# Fitting a nanobody to the RCK domain of YidE

How can a binder cover greasy side chains while satisfying the polar groups beside them? This site on the RCK C-terminal domain of YidE, a putative transport protein from Escherichia coli O157:H7, mixes leucines, valines and prolines with histidine, aspartate and exposed backbone. Burying the hydrocarbon is favorable, but polar groups that lose water need new partners.

Target sequence: QQHESSRTNGGALIKTINIRVENPNLHDLAIKDVPILNGDKIICSRLKREETLKVPSPDTIIQLGDLLHLVGQPADLHNAQLVIGQ

Starting nanobody: EVQLLESGGGEVQPGGSLRLSCAASGFTVGDNLMSWYRQAPGKQREWVSTIGRSGSTFYAESVKGRFTISRDNAKNTLYLQMSSLRAEDTAVYYCATPDIGRWDPLGLPYVYWGQGTLVTVKP

The two are predicted to dock like this:
Amino acid sequence: QQHESSRTNGGALIKTINIRVENPNLHDLAIKDVPILNGDKIICSRLKREETLKVPSPDTIIQLGDLLHLVGQPADLHNAQLVIGQ
Amino acid sequence: EVQLLESGGGEVQPGGSLRLSCAASGFTVGDNLMSWYRQAPGKQREWVSTIGRSGSTFYAESVKGRFTISRDNAKNTLYLQMSSLRAEDTAVYYCATPDIGRWDPLGLPYVYWGQGTLVTVKP
Repeated sequence: QQHESSRTNGGALIKTINIRVENPNLHDLAIKDVPILNGDKIICSRLKREETLKVPSPDTIIQLGDLLHLVGQPADLHNAQLVIGQ
Repeated sequence: EVQLLESGGGEVQPGGSLRLSCAASGFTVGDNLMSWYRQAPGKQREWVSTIGRSGSTFYAESVKGRFTISRDNAKNTLYLQMSSLRAEDTAVYYCATPDIGRWDPLGLPYVYWGQGTLVTVKP
């Protein structure tokens, strides 16, 4: 039995948001070491620190105050806001 | 086993100063991110300050310029120097450090907390 094949059609629904790192417990962690960012659900496409914008890698260290440009489904992005910040 | 023990709280006049200490055991303070939080009566716990492993310091807007976080790695102790104290600073102050090896199902790291030390700024 049986498969839930199409309960949500959200697979095509991709959103972007900018989230500021406000959770101090995430300071100085590499992206690959933060579970909400280390997977196939959310892509961090840009990181802005002060006035510098860059394309992060899995080894990029995030810091308090960074602005992260995240791509993913709305539910996953909502969870990222709860973990990381606004 | 990780333990955090705050001390240095007490009563102080407005405009006064206190230094809080957090003695740590079971890990090295200098190798770990350390934070201070506070909880006023009837309010939710709020973040006050963080010192990262590299020594970078961060402060909540409400305390910038008045509080200084620091550490002494030889004594394995975290400090919060508080000055220009106000009635709004009355709270139980907690030190904390995350366990970056343990994460809850929501993706938040588990956090070790001390027992707290009470700071009362007289009206």

Numbering runs sequentially along each chain, not by an antibody scheme. All structures and binding effects here are computed, and confirming them would take experiments. Each variant makes replacements in the working design, the best binder so far.

## CDR3 at the hydrophobic patch, CDR2 at the polar loop

Q: How does the Leu108→Tyr variant compare with the starting design in affinity?

A: It is predicted to fall far short. Tyrosine keeps this CDR3 position's contact with target Val83 and adds a hydrogen bond to the Leu82 backbone. However, the binder shifts and its Leu33 leaves target Pro24, so the new bond may come at the expense of overall fit.

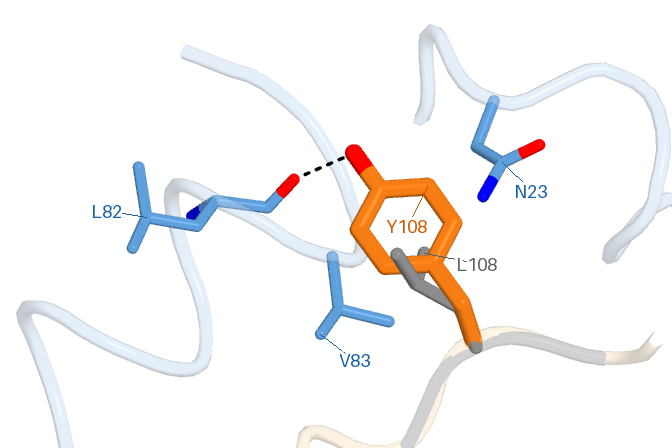
Leu108→Tyr near target Leu82 and Val83, with the old side chain gray, the new one orange and target residues blue. These views use one predicted model apiece and draw its polar contacts as dashes; the text counts only contacts that most of the models share.

Q: After Ser54→Thr, Phe58→Lys and Leu108→Phe, how well does the nanobody bind?

A: Better, by prediction, and this becomes the working design. Where serine only grazed target Asp28, Thr54 rests against it and hydrogen-bonds through backbone and side chain. Lys58 retains contact with target His27 and Leu64 and adds a bond to the Leu64 backbone, while Phe108 covers target Leu82 as well as Val83. Binder Thr50 and Ser56 gain contacts with target His27, and binder Leu33 trades target Pro24 for Asn25. No single replacement can claim the gain.

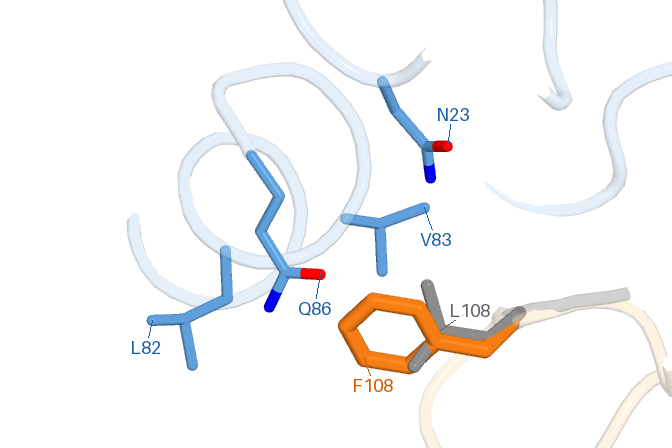
Leu108→Phe near target Leu82, Val83 and Gln86.

Q: Tighter or looser binding after Thr50→Trp?

A: Much looser, the prediction says. Threonine in CDR2 lies against target His27, and the variant cannot be placed reliably. The bulky indole probably lacks room.

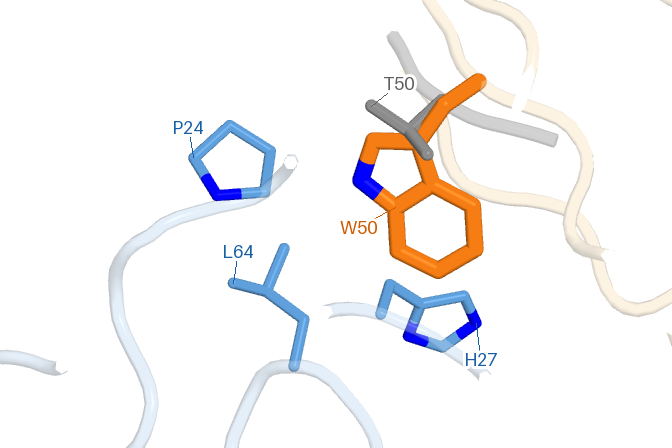
Thr50→Trp near target Pro24, His27 and Leu64.

Q: Is Pro109→Asn worth pursuing for binding?

A: No, its computed binding is far worse. Proline in CDR3 touches target Asn25, and with asparagine the binding position becomes uncertain. Proline's rigid ring may help shape the loop.

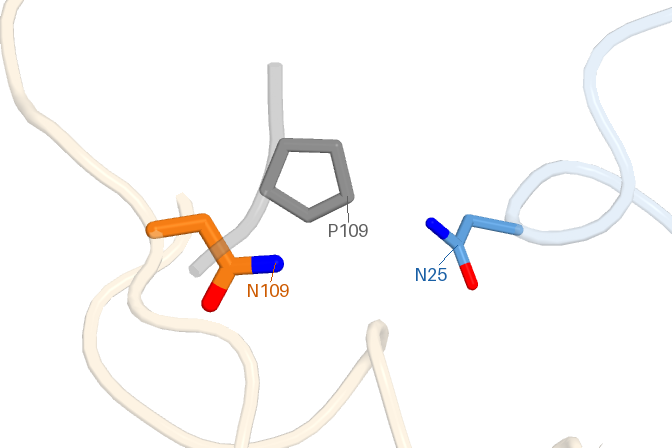
Pro109→Asn near target Asn25, overlaid on the earlier design's pose.

Q: How does Lys58→Tyr compare with the working design?

A: Its predicted affinity is far lower. Tyrosine still meets target Leu64 but loses lysine's bond to that backbone and its contact with His27. The backbone of binder Ser56 also lets go of His27, suggesting a disturbance along CDR2.

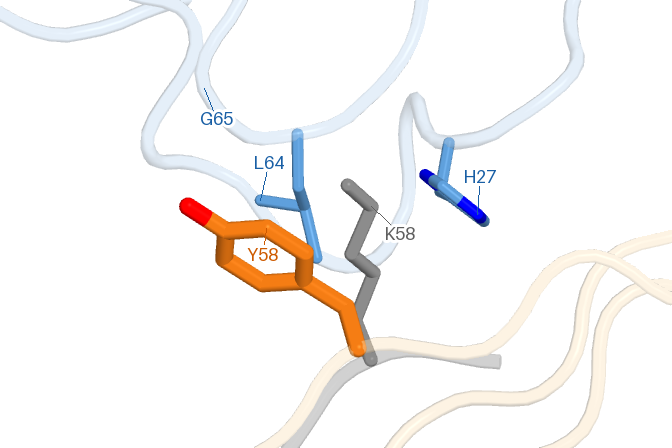
Lys58→Tyr near target His27, Leu64 and Gly65.

Q: How well does the nanobody bind after Gly52→Met?

A: Far less well, as modelled. Glycine in CDR2 only brushes target His27 and Asp28, yet methionine leaves no dependable complex. Having no side chain may be what lets the loop approach.

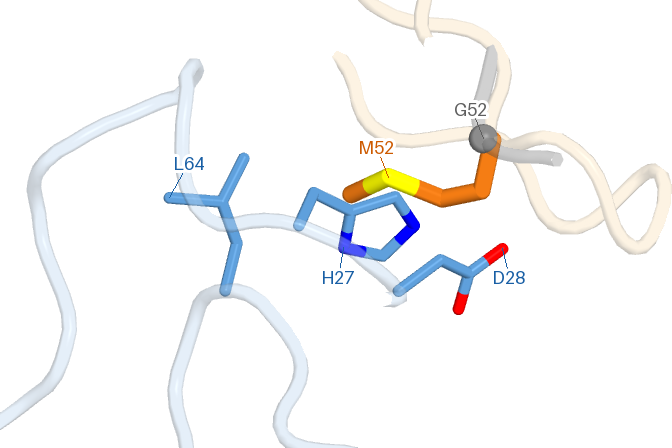
Gly52→Met near target His27 and Asp28, overlaid on the earlier design's pose.

Q: Tighter or looser after Thr54→Ser, Lys58→Arg and Phe108→Gln?

A: Much looser is the expectation. The original residues engage target Asp28, His27, Leu64, Leu82 and Val83, while the variant finds no convincing placement. Polar glutamine may suit the hydrophobic patch poorly, but the effects cannot be separated.

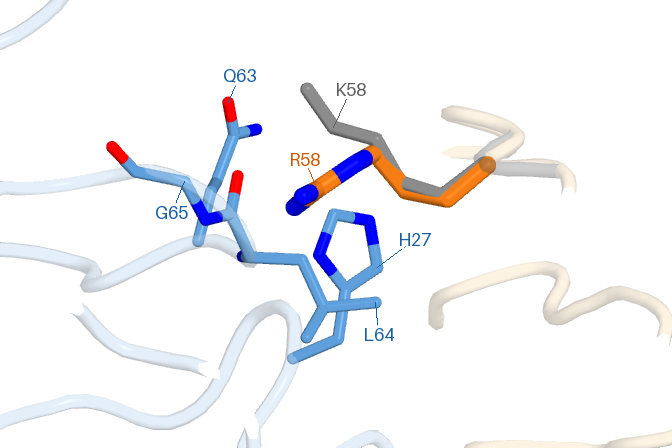
Lys58→Arg near target His27 and Leu64, overlaid on the earlier design's pose.

Q: Is combining Thr50→Ser, Trp103→Phe and Phe108→Arg worthwhile?

A: No, predicted binding is far worse, and the complex is uncertain. The replacements shrink the side chain at target His27, shrink the ring over Leu26, Leu29 and Pro35, and bring charge to Leu82 and Val83. Any of these could contribute.

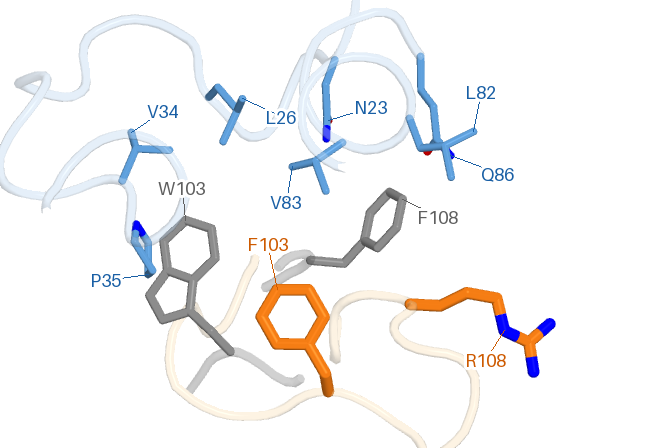
Trp103→Phe and Phe108→Arg near target Leu26, Pro35, Leu82 and Val83, overlaid on the earlier design's pose.

Q: How does Ser56→Val compare in affinity?

A: It is predicted to match the working design closely, and serine stays. Valine keeps the backbone hydrogen bond to target His27 and exchanges the side-chain bond for nonpolar contact, apparently an even trade.

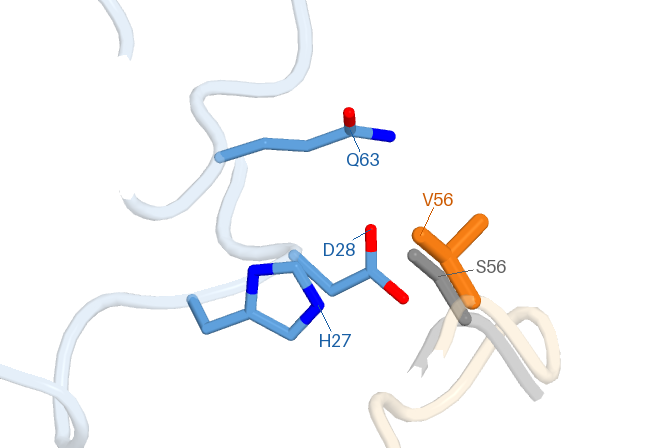
Ser56→Val near target His27, Asp28 and Gln63.

Q: After Phe108→Pro, how well does the nanobody bind?

A: Far less well, by computation, with no trustworthy placement. Proline removes the aromatic ring that covers target Leu82 and Val83 and constrains the backbone, and either change could be responsible.

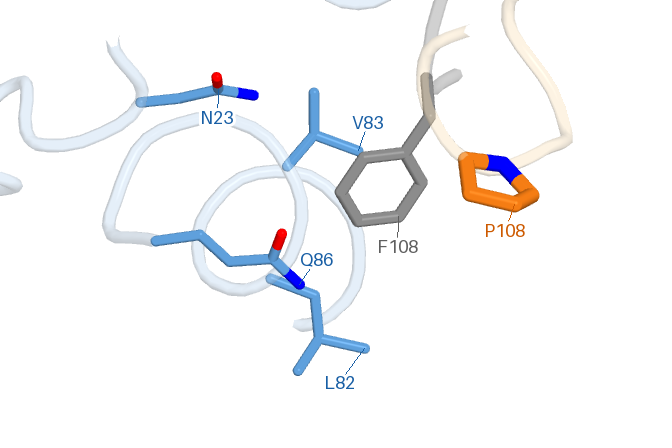
Phe108→Pro near target Leu82 and Val83, overlaid on the earlier design's pose.

Q: Tighter or looser after Lys58→Asn?

A: Much looser, as modelled. Asparagine touches target Leu64 but, like tyrosine, loses the bond to its backbone and the His27 contact, and the backbone of binder Ser56 again releases His27. New bonds from binder Arg53 and Ser56 to target Asp28 do not compensate. Lysine's long, flexible chain seems to suit this spot.

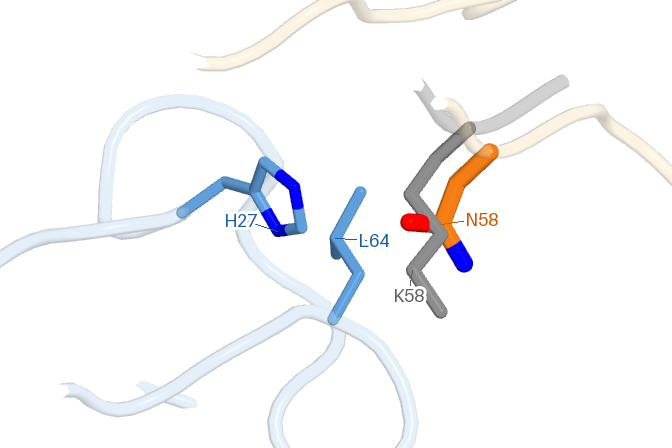
Lys58→Asn near target His27 and Leu64.

## The surface around target Leu29 and the binder's glycines

Q: Is Ile100→Leu worth pursuing?

A: Yes, it is predicted to bind better, and it joins the working design. Both isomers at this CDR3 position lie against target Leu29, so the contacts do not explain the gain. Leucine's branching may simply fit more comfortably.

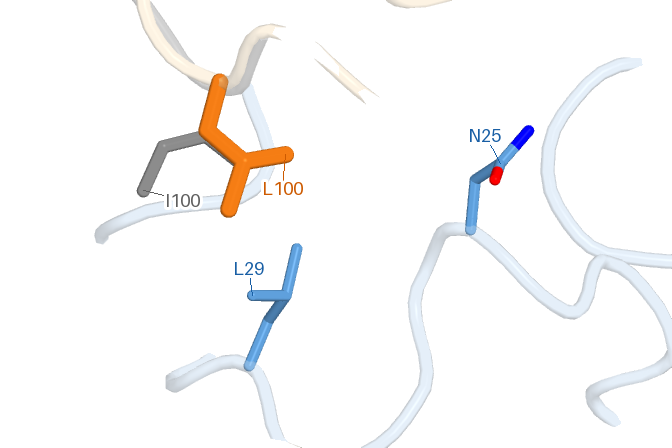
Ile100→Leu near target Asn25 and Leu29.

Q: How does Trp103→Arg compare with the working design?

A: It falls far short in computed affinity. Tryptophan in CDR3 spans target Leu26, Leu29 and Pro35, whereas the arginine variant has no clear binding position. A flexible, charged chain is probably a poor substitute on this hydrocarbon surface.

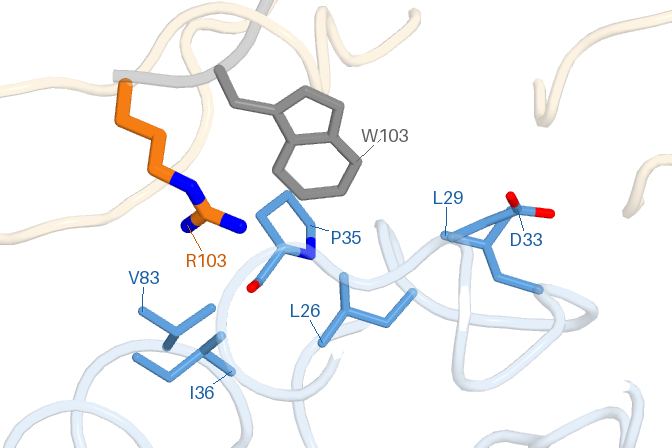
Trp103→Arg near target Leu26, Leu29 and Pro35, overlaid on the earlier design's pose.

Q: How well does the nanobody bind after Gly52→Ala, Gly55→Ser and Gly107→Val?

A: Far less well, by prediction, and its placement is unreliable. Gly52 skims target His27 and Asp28, Gly55 skims Asp28, and Gly107 skims Val83. Added side chains may crowd the interface or strain the loops, but the blame cannot be assigned.

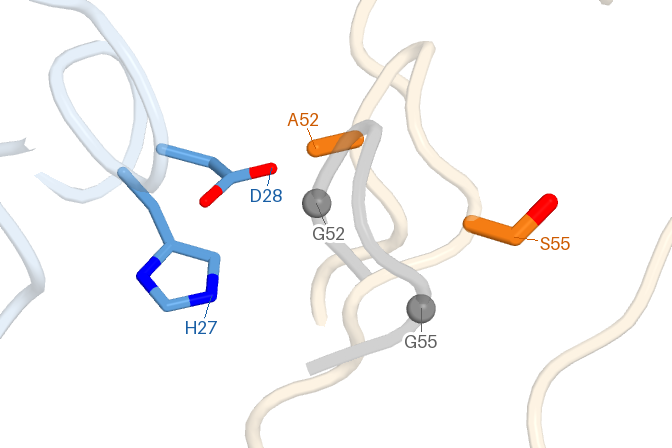
Gly52→Ala and Gly55→Ser near target His27 and Asp28.

Q: Tighter or looser after Trp103→Ile?

A: Much looser, as computed. Isoleucine reaches target Pro35 but neither Leu26 nor Leu29, and binder Pro109 leaves target Asn25. A new bond from binder Ser56 to target Gln63 is not enough. This position appears to need breadth as well as hydrophobicity.

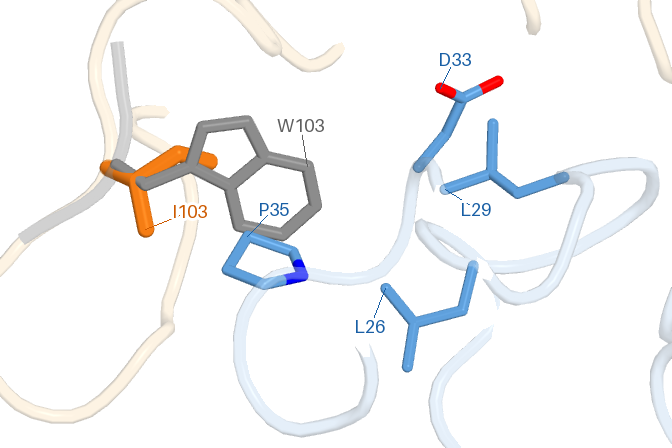
Trp103→Ile near target Leu26, Leu29 and Pro35.

## CDR1 and CDR2 beside target His27 and Asp28

Q: Is Leu33→Thr worth pursuing for binding?

A: Yes, modelled binding improves, and the replacement is carried forward. Leucine in CDR1 leans on target Asn25 and His27, while threonine hydrogen-bonds to the His27 backbone. Binder Arg53 gains a bond to the target's Asp28 backbone and binder Ser56 to target Gln63, although binder Pro109 loses Asn25. A smaller, polar residue may let the loops settle more favorably.

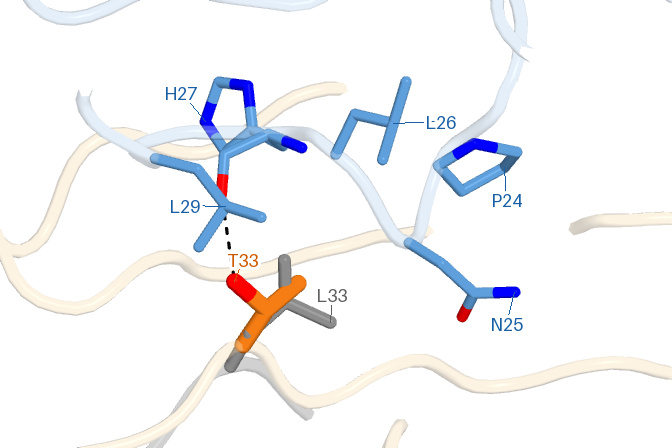
Leu33→Thr near target Asn25, Leu26 and His27.

Q: How does Gly55→Ala compare in affinity?

A: It is predicted to be about the same, so glycine stays. Either residue makes only glancing contact with target Asp28, suggesting that a methyl group fits here in CDR2 but adds little.

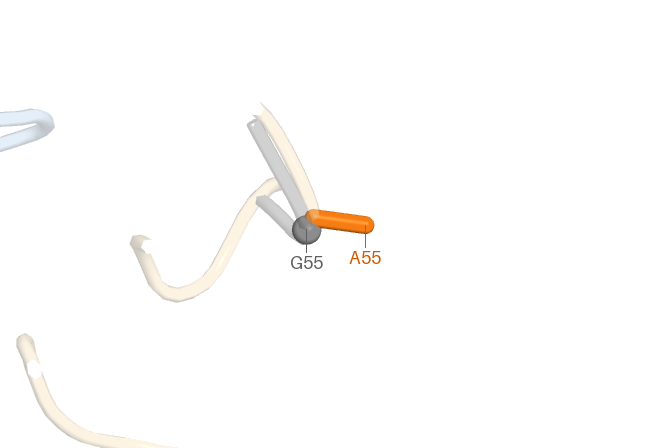
Gly55→Ala, with no target residue close enough to be drawn.

## The interface as a whole

The best design carries Leu33→Thr, Ser54→Thr, Phe58→Lys, Ile100→Leu and Leu108→Phe. It is predicted to bind far better than the starting nanobody, and its interface is modelled with confidence.

Final sequence: EVQLLESGGGEVQPGGSLRLSCAASGFTVGDNTMSWYRQAPGKQREWVSTIGRTGSTKYAESVKGRFTISRDNAKNTLYLQMSSLRAEDTAVYYCATPDLGRWDPLGFPYVYWGQGTLVTVKP

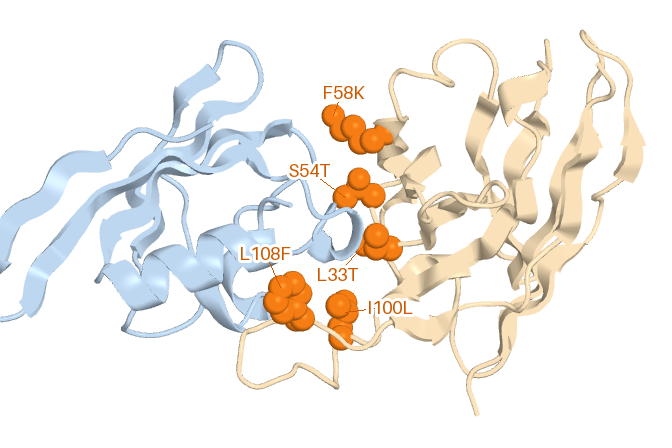
The final complex, with the target pale blue, the binder pale orange and side chains that differ from the start as orange spheres.

Along the target's His27 and Asp28, the predictions favor hydrogen-bond partners, supplied by binder Thr33, Arg53, Thr54 and Ser56. Valine serves about equally at 56, where it preserves the backbone bond. Position 58 favors lysine over tyrosine or asparagine for spanning target His27 and Leu64, although its bond to the Leu64 backbone is absent from the final model.

On the hydrophobic side, the predictions favor binder Leu100 against target Leu29, a broad Trp103 across Leu26, Leu29 and Pro35, and Phe108 over Leu82 and Val83. Binder Trp47, against target Pro24 and Leu64, and binder Pro98, against Asn25, complete the interface but are untested.

The predictions argue against bulk at binder positions 50 and 52, arginine or isoleucine at 103, tyrosine or proline at 108, and asparagine in place of Pro109. A new hydrogen bond appears to help only when the surrounding fit survives.